# Mutating a minibinder against a bacterial DUF1579 protein

Target, a bacterial DUF1579 domain-containing protein: MHAEPLPEHQWLNRLVGSWRSEASAQMGPNEPPIKLEGTESFRSVGGVWFIGEGTGQMPGGDPTQTIMSLGYDGRQGRYVGTFLGSMMHEIWIYVGSLDAARQKLVLDTTGPNFEQDGMAQYQDIIEFISDDHRTLSSQILDKEGVWQPFMTAHYYRTA

Starting minibinder, 76 residues: MVDFLNMSEEELVDYVSDFLDRVSDSDYHFKSSEEVSSDKDVRVFIMDYETDDGKEIEVVVFLNPNNEIFIFISRK

Predicted starting complex, target first:
Amino acid sequence: MHAEPLPEHQWLNRLVGSWRSEASAQMGPNEPPIKLEGTESFRSVGGVWFIGEGTGQMPGGDPTQTIMSLGYDGRQGRYVGTFLGSMMHEIWIYVGSLDAARQKLVLDTTGPNFEQDGMAQYQDIIEFISDDHRTLSSQILDKEGVWQPFMTAHYYRTA
Amino acid sequence: MVDFLNMSEEELVDYVSDFLDRVSDSDYHFKSSEEVSSDKDVRVFIMDYETDDGKEIEVVVFLNPNNEIFIFISRK
């Protein structure tokens, strides 16, 4: 028994596979380089849910583990999902929409602000540049109602 | 479009300071900045800020070759 995939689930299926991102910089002559790198492996659950398990490394060297879940609620006509990771106690709940060109998925969510003394509105944006190259970017809504970008990562499909 | 790769260190500090003012309820005061990258195609900065009540944060800013910014904020 299973639910039939919709075209919106088929769009999400573009995520399935293994992905890698990496960037590095030398911080000084006797310092180890800073690396902004990560991996993400997406798998399909019945063609209607898509689970991404990721690893990353923040400046300072501490490894991270993440889980992103994505789906589409056909009754409400919206993308849905969650994000969680080893660096935080909160689960982030997504509600999202795909742009008209079907290249950019915008995931709205709320979560702790940077001080962790209140809540802020965020968007995580998944954009396919090609079938083998996508970006994940993040922005936060400021006090004047303007979106402020603070992260973009490039992911390349691996063999 | 913001052109991060052509910003001076002072301009980037101003950008980060404005970012903090926009997204934070705390009043952070700039203390220092150090560009720690030796790769001319990639820039990395460590910036230190402090509030009046002694809270300290470290902001690591990474500029990739695609003119994209990563801002990582941690409490000291």
């Amino acid at each position: 028994m299973h639910a039939e995939p919709l075209p919106e689930h088929q769009w999400l299926n573009r995520l399935v596979g293994s992905w890698r991102s990496e960037a590095s910089a030398q911080m000084g002559p006797n310092e180890p380089p800073i690396k902004l790198e990560g991996t993400e492996s997406f798998r399909s659950v019945g063609g209607v849910w898509f689970i991404g398990e990721g690893t990353g490394q923040m400046p300072g060297g501490d490894p991270t583990q993440t889980i992103m879940s994505l789906g589409y609620d056909g009754r409400q006509g919206r993308y849905v999902g969650t994000f969680l990771g080893s660096m935080m106690h909160e689960i982030w709940i997504y509600v999202g929409s795909l742009d008209a060109a079907r290249q950019k998925l915008v995931l709205d969510t709320t979560g702790p602000n940077f001080e962790q003394d209140g809540m802020a509105q965020y968007q995580d944006i998944i954009e396919f540049i090609s079938d083998d190259h996508r970006t994940l970017s993040s922005q936060i809504l400021d006090k004047e109602g303007v979106w402020q970008p603070f992260m973009t990562a490039h992911y390349y499909r691996t063999a | 479009m913001v052109d991060f790769l052509n910003m001076s260190e002072e301009e980037l500090v101003d950008y980060v300071s404005d970012f903090l003012d926009r997204v934070s309820d705390s009043d952070y005061h700039f203390k220092s900045s150090e560009e720690v990258s030796s790769d001319k195609d990639v820039r990395v900065f460590i910036m230190d800020y402090e509030t009046d009540d002694g809270k300290e944060i470290e902001v690591v800013v990474f500029l990739n070759p695609n003119n994209e910014i990563f801002i990582f904020i941690s409490r000291k």

The site spans several target strands and their loops. The binder's first helix lies against target Phe114, Ile140 and Asp142, and the following loop reaches target Glu115. Its fourth strand pairs with the target backbone at Phe150 and runs alongside Met151, Thr152 and His154. All structures and outcomes here are computed, and none has been checked by experiment. Mutations always refer to the binder.

## The fourth strand

I71L changes a residue that hydrogen-bonds backbone to backbone with target Phe150 and also packs against it. The mutation is predicted to boost binding greatly. Leucine keeps both interactions, while binder Arg22 and Val23 gain contacts with target Gln148, and binder Tyr28 meets target Glu115. Subtle repacking may be responsible, though the contacts at position 71 do not explain the gain. I71L is carried forward.

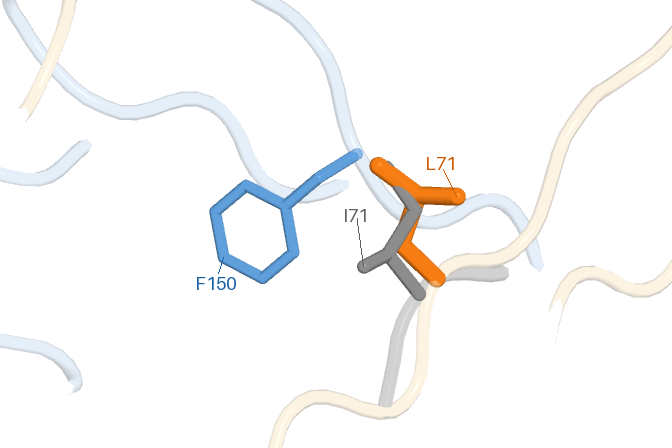
I71L beside target Phe150, with the old side chain gray, the new one orange and target residues blue. These views use one predicted model apiece and draw its polar contacts as dashes; some don't hold up in repeat predictions, and the text doesn't count them.

S74F puts an aromatic ring on the same strand, where serine has no consistent contact with the target. This variant ranks far worse. No reliable binding pose emerges, possibly because there is too little room for the ring.

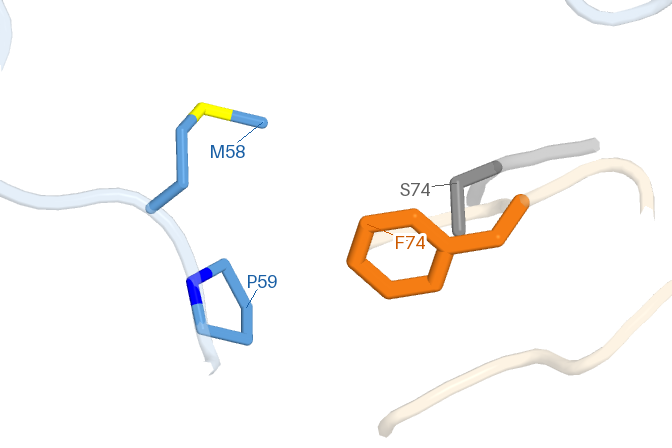
S74F with target Met58 and Pro59.

L71F replaces the leucine lying against target Phe150. The change is computed to be unfavorable. The backbone bond and packing persist, but binder Phe62 trades target Ala23 for Pro59, suggesting that the larger side chain shifts the sheet. Leu71 stays.

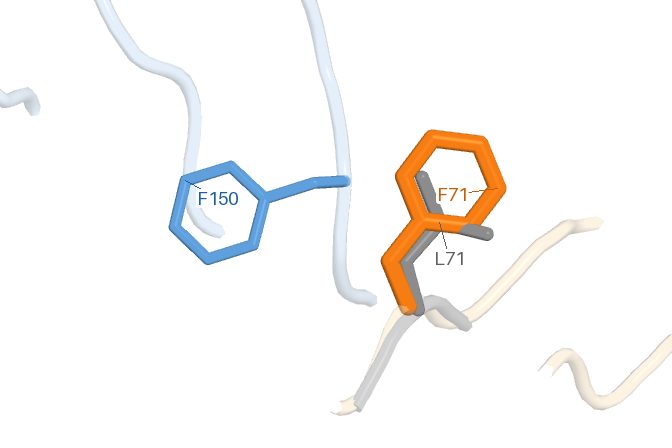
L71F next to target Phe150.

I69M alters a residue that only grazes target Phe150, Met151 and Thr152. Predicted binding is essentially unchanged. Methionine makes equally little contact, so it probably has little to add, and Ile69 remains.

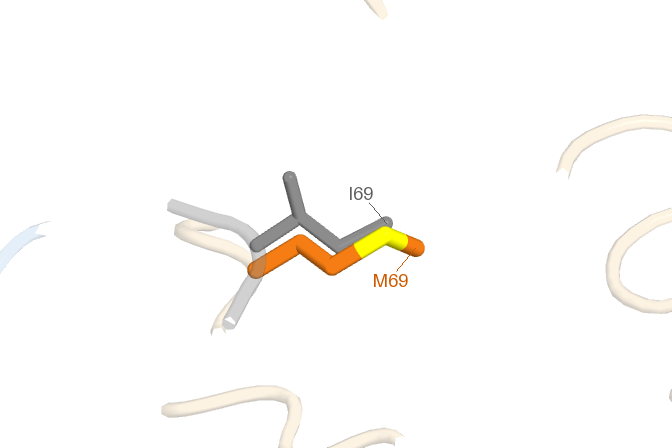
I69M, with no target residue close enough to be drawn.

## The helix and the loop before strand 2

D21Y changes a helix residue whose backbone hydrogen-bonds to target Lys143. It is predicted to diminish binding. That bond survives and binder Arg22 gains a salt bridge to target Glu144, but loses its bond to Gln148. Removing a negative charge near the lysine may contribute. Asp21 is retained.

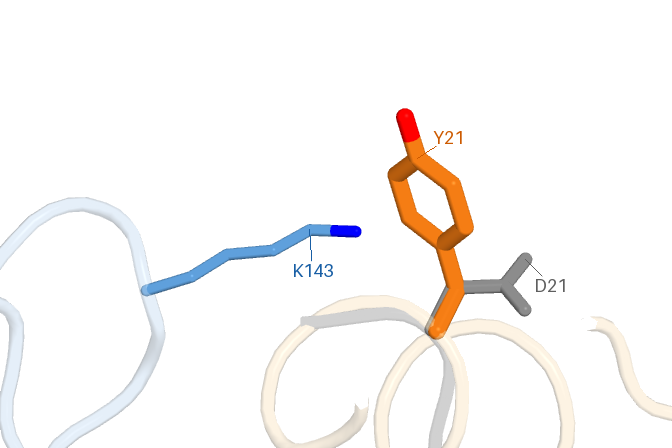
D21Y with target Lys143.

D39Y replaces a loop aspartate that makes no lasting target contact. The variant is computed to be strongly unfavorable and is dropped. Its placement on the target is uncertain; tyrosine might disturb the loop in which binder Ser38 bonds to the backbone of target Gln26.

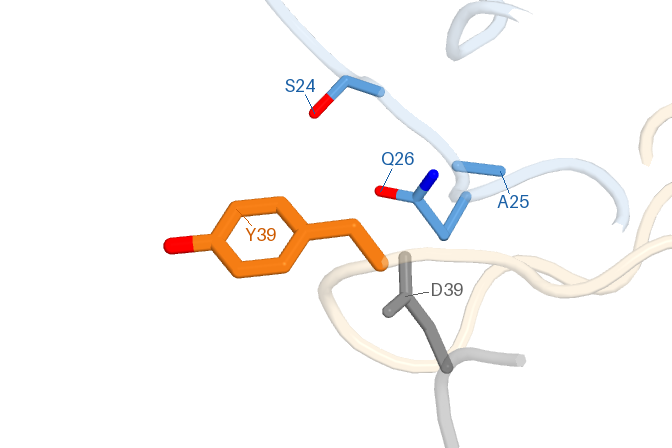
D39Y laid onto the earlier design's pose, with target Ser24, Ala25 and Gln26.

## The strand beside Thr152 and His154

E68R reverses the charge of a residue that rests on target Thr152 and hydrogen-bonds to His154. It ranks far below the best design so far. The model finds no dependable pose, plausibly because arginine cannot accept a hydrogen bond from histidine as glutamate can.

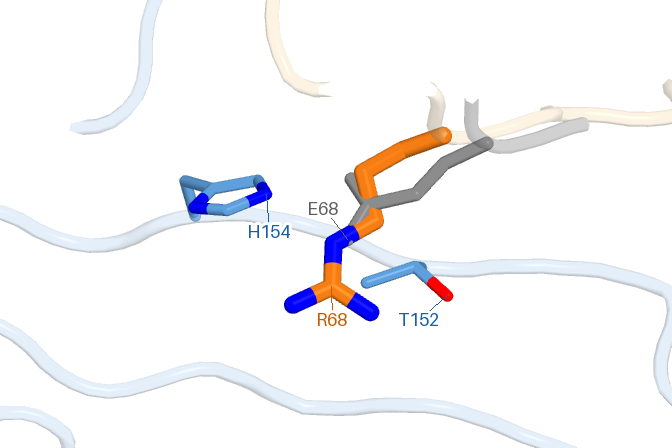
E68R with target Thr152 and His154.

F70N swaps a ring packed against target Leu36 and Met151 for a small polar side chain. This is predicted to stabilize the complex substantially. Asparagine gives up Leu36, still touches Met151, and adds a hydrogen bond to the backbone of target Thr152. Binder Ser38 also gains bonds to the backbone of target Gln26 and Met27. Strand edges expose backbone polar groups, and satisfying one here seems worth more than the lost hydrophobic contact. I71L/F70N becomes the best design so far.

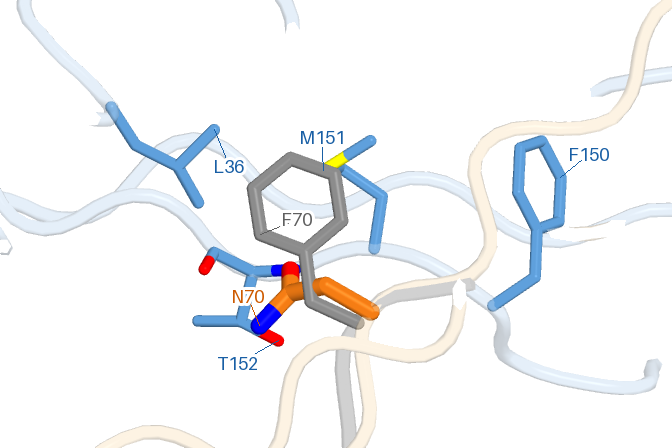
F70N among target Leu36, Phe150, Met151 and Thr152.

## Around Glu115, Asp142 and Phe150

S24L removes a loop hydroxyl that hydrogen-bonds to target Glu115; the same residue's backbone bonds to target Lys143. The variant ranks worse and is set aside. Leucine keeps the backbone bond but can only lean against the glutamate. Binder Tyr28 loses its hold on Glu115, and binder Asp25 gains a backbone bond to it while bringing like charges together. This carboxylate probably prefers hydroxyl partners.

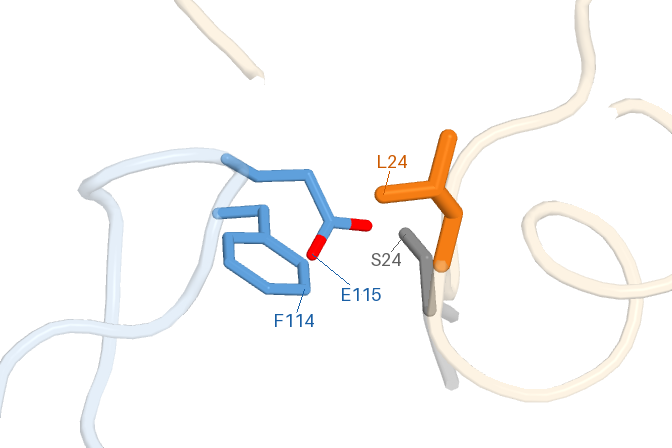
S24L with target Phe114 and Glu115.

L71I restores the original residue in place of the leucine packed on target Phe150, now with Asn70 next door. The ranking hardly moves. Isoleucine keeps the backbone bond and loses the packing, while binder Arg22 gains salt bridges to target Asp142 and Glu144, perhaps compensating. Leucine's earlier advantage thus appears to depend on context. Leu71 is kept.

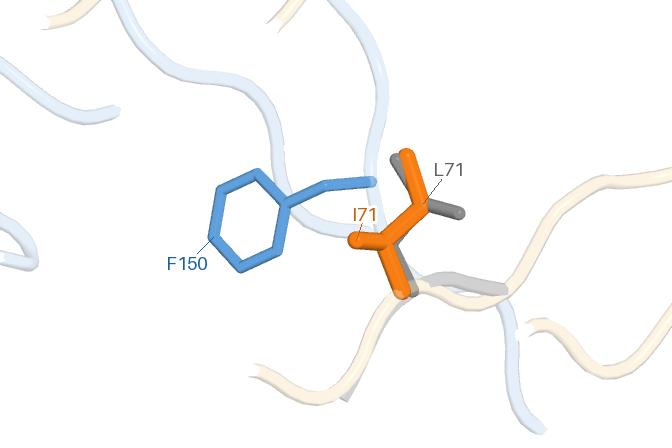
L71I beside target Phe150.

V23F enlarges a helix residue nestled among target Phe114, Ile140, Asp142 and Gln148. The mutation is predicted to destabilize the complex. The ring keeps those neighbors and reaches target Leu141, but binder Phe19 loses target Ile140. Despite new salt bridges elsewhere, the extra bulk likely crowds a well-filled patch, so Val23 stays.

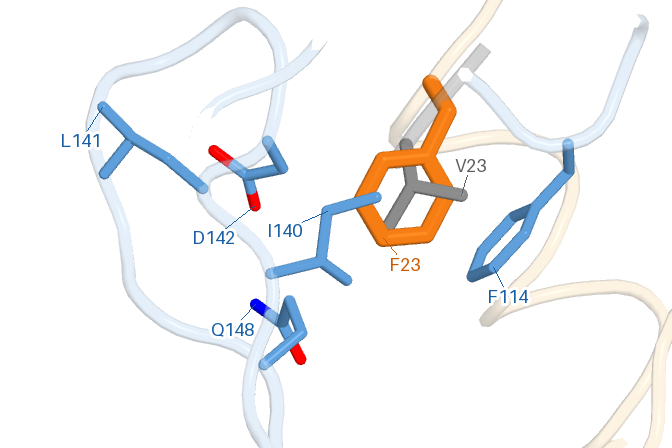
V23F among target Phe114, Ile140, Leu141, Asp142 and Gln148.

S26A trims a loop serine that sits against target Glu115. The effect is computed to be neutral. Alanine makes the same contact, suggesting that this hydroxyl is dispensable, although some distant contacts with target Gln26 and Met27 disappear. Ser26 remains.

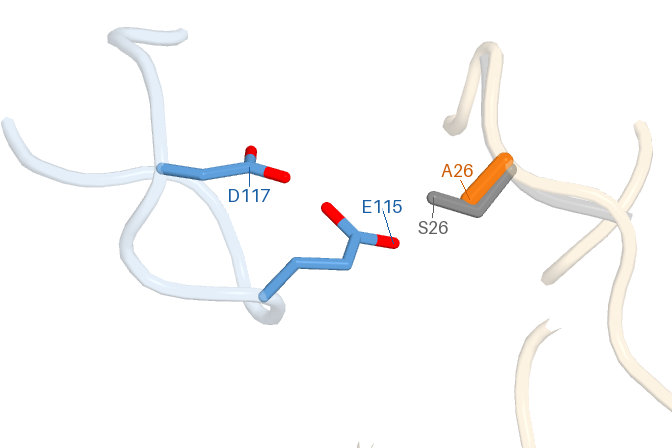
S26A with target Glu115 and Asp117.

## The strand edge and the end of the helix

N70G deletes the side chain that touches target Met151 and bonds to the Thr152 backbone. Predicted binding is sharply diminished. Glycine barely reaches the target, and binder Phe72 and Val44 lose target Leu36 and Ile34, respectively. Asparagine's benefit therefore seems to come from its own interactions, beyond simply removing phenylalanine's bulk. Glycine may also loosen the strand. Asn70 is retained.

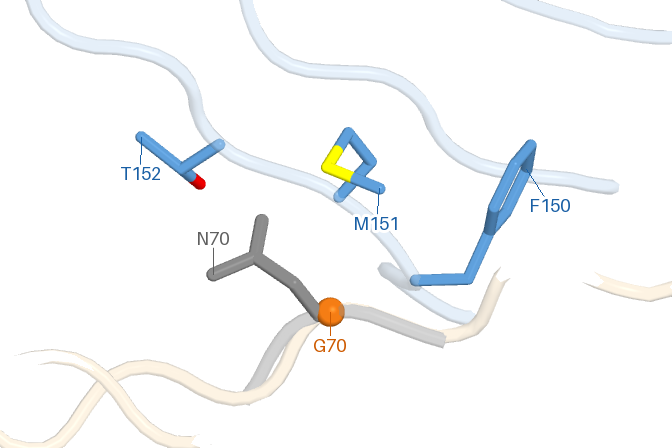
N70G with target Phe150, Met151 and Thr152.

R22K exchanges basic residues at a helix position that contacts target Asp142 and bonds backbone to backbone with Lys143. It ranks about level with the best design so far. Lysine reproduces both interactions, which apparently do not need arginine's guanidinium group. Arg22 stays.

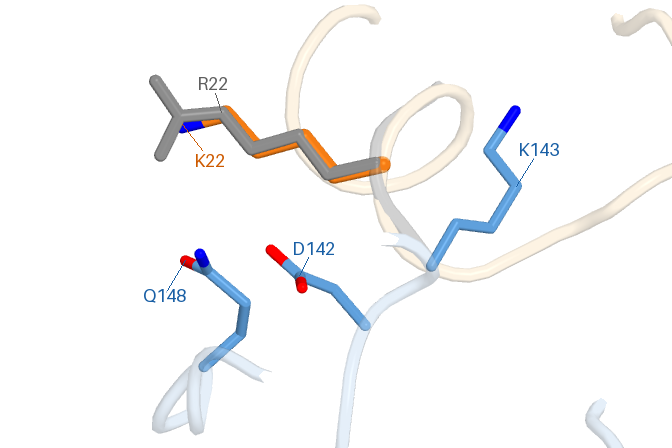
R22K with target Asp142, Lys143 and Gln148.

L71F again replaces the leucine against target Phe150, this time in the Asn70 background. The variant ranks worse. Local contacts hold, but binder Ser38 loses side-chain bonds to the backbone of target Gln26 and Met27, and binder Lys55 leaves target Glu115. As before, the ring may nudge the binder out of its best fit.

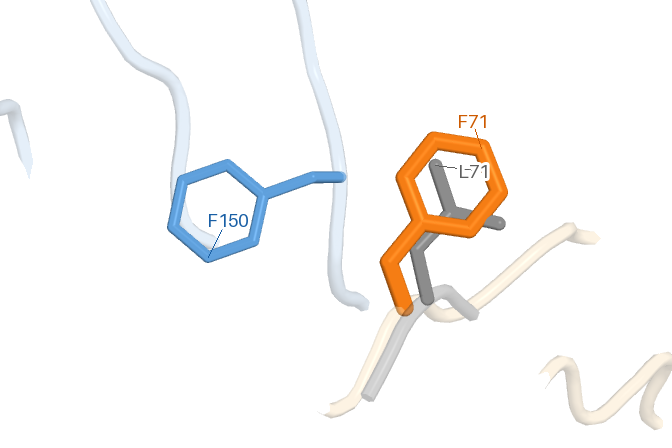
L71F next to target Phe150.

E68R, also now paired with Asn70, replaces the glutamate contacting target Thr152 and His154. It is predicted to destabilize the complex severely. The binder adopts a different pose, with arginine only brushing target Asn30. This supports the idea that Glu68 helps anchor the strand.

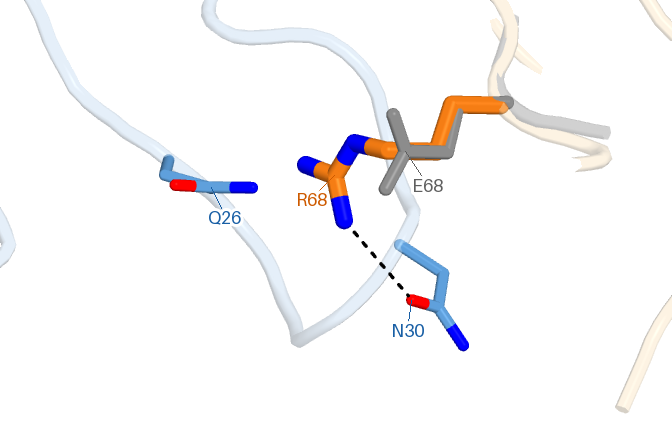
E68R with target Gln26 and Asn30, the old binder laid onto the variant's pose.

## What this target wants

The best design overall is I71L/F70N, which ranks far better than the start and has a confidently predicted interface.

Its sequence: MVDFLNMSEEELVDYVSDFLDRVSDSDYHFKSSEEVSSDKDVRVFIMDYETDDGKEIEVVVFLNPNNEINLFISRK

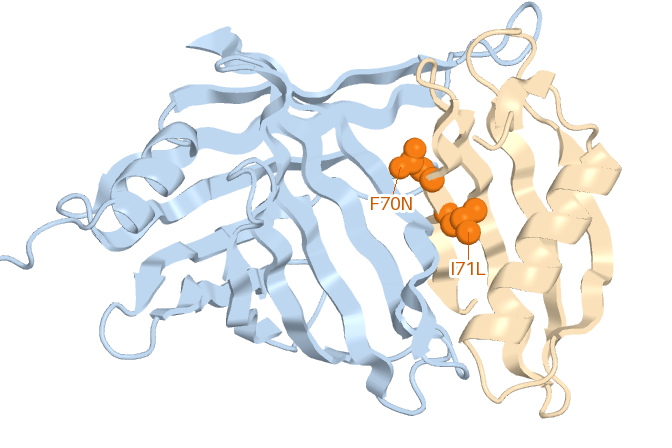
The whole final complex, with the target pale blue, the binder pale orange and the side chains changed from the start as orange spheres.

The predictions favor a binder strand that meets the target's strand edge with well-placed polar groups: Glu68 for target His154 and Asn70 for the Thr152 backbone. Position 71 pairs with target Phe150 and suits an aliphatic side chain, either leucine or, with Asn70 present, isoleucine.

On the helix, the models favor compact Val23, which shares the target's Phe114 and Ile140 patch with binder Phe19. They also prefer Asp21 near target Lys143 and the Ser24 hydroxyl for target Glu115. Binder Phe62 and Phe72 cover target Leu36, though neither was varied. Lysine at 22, alanine at 26 and methionine at 69 are tolerated without a predicted gain.

The predictions argue against arginine at 68, glycine or phenylalanine at 70, leucine at 24, and the aromatic rings tried at 21, 23, 39, 71 and 74. Even positions without steady target contacts, such as 39 and 74, may have no room for added bulk.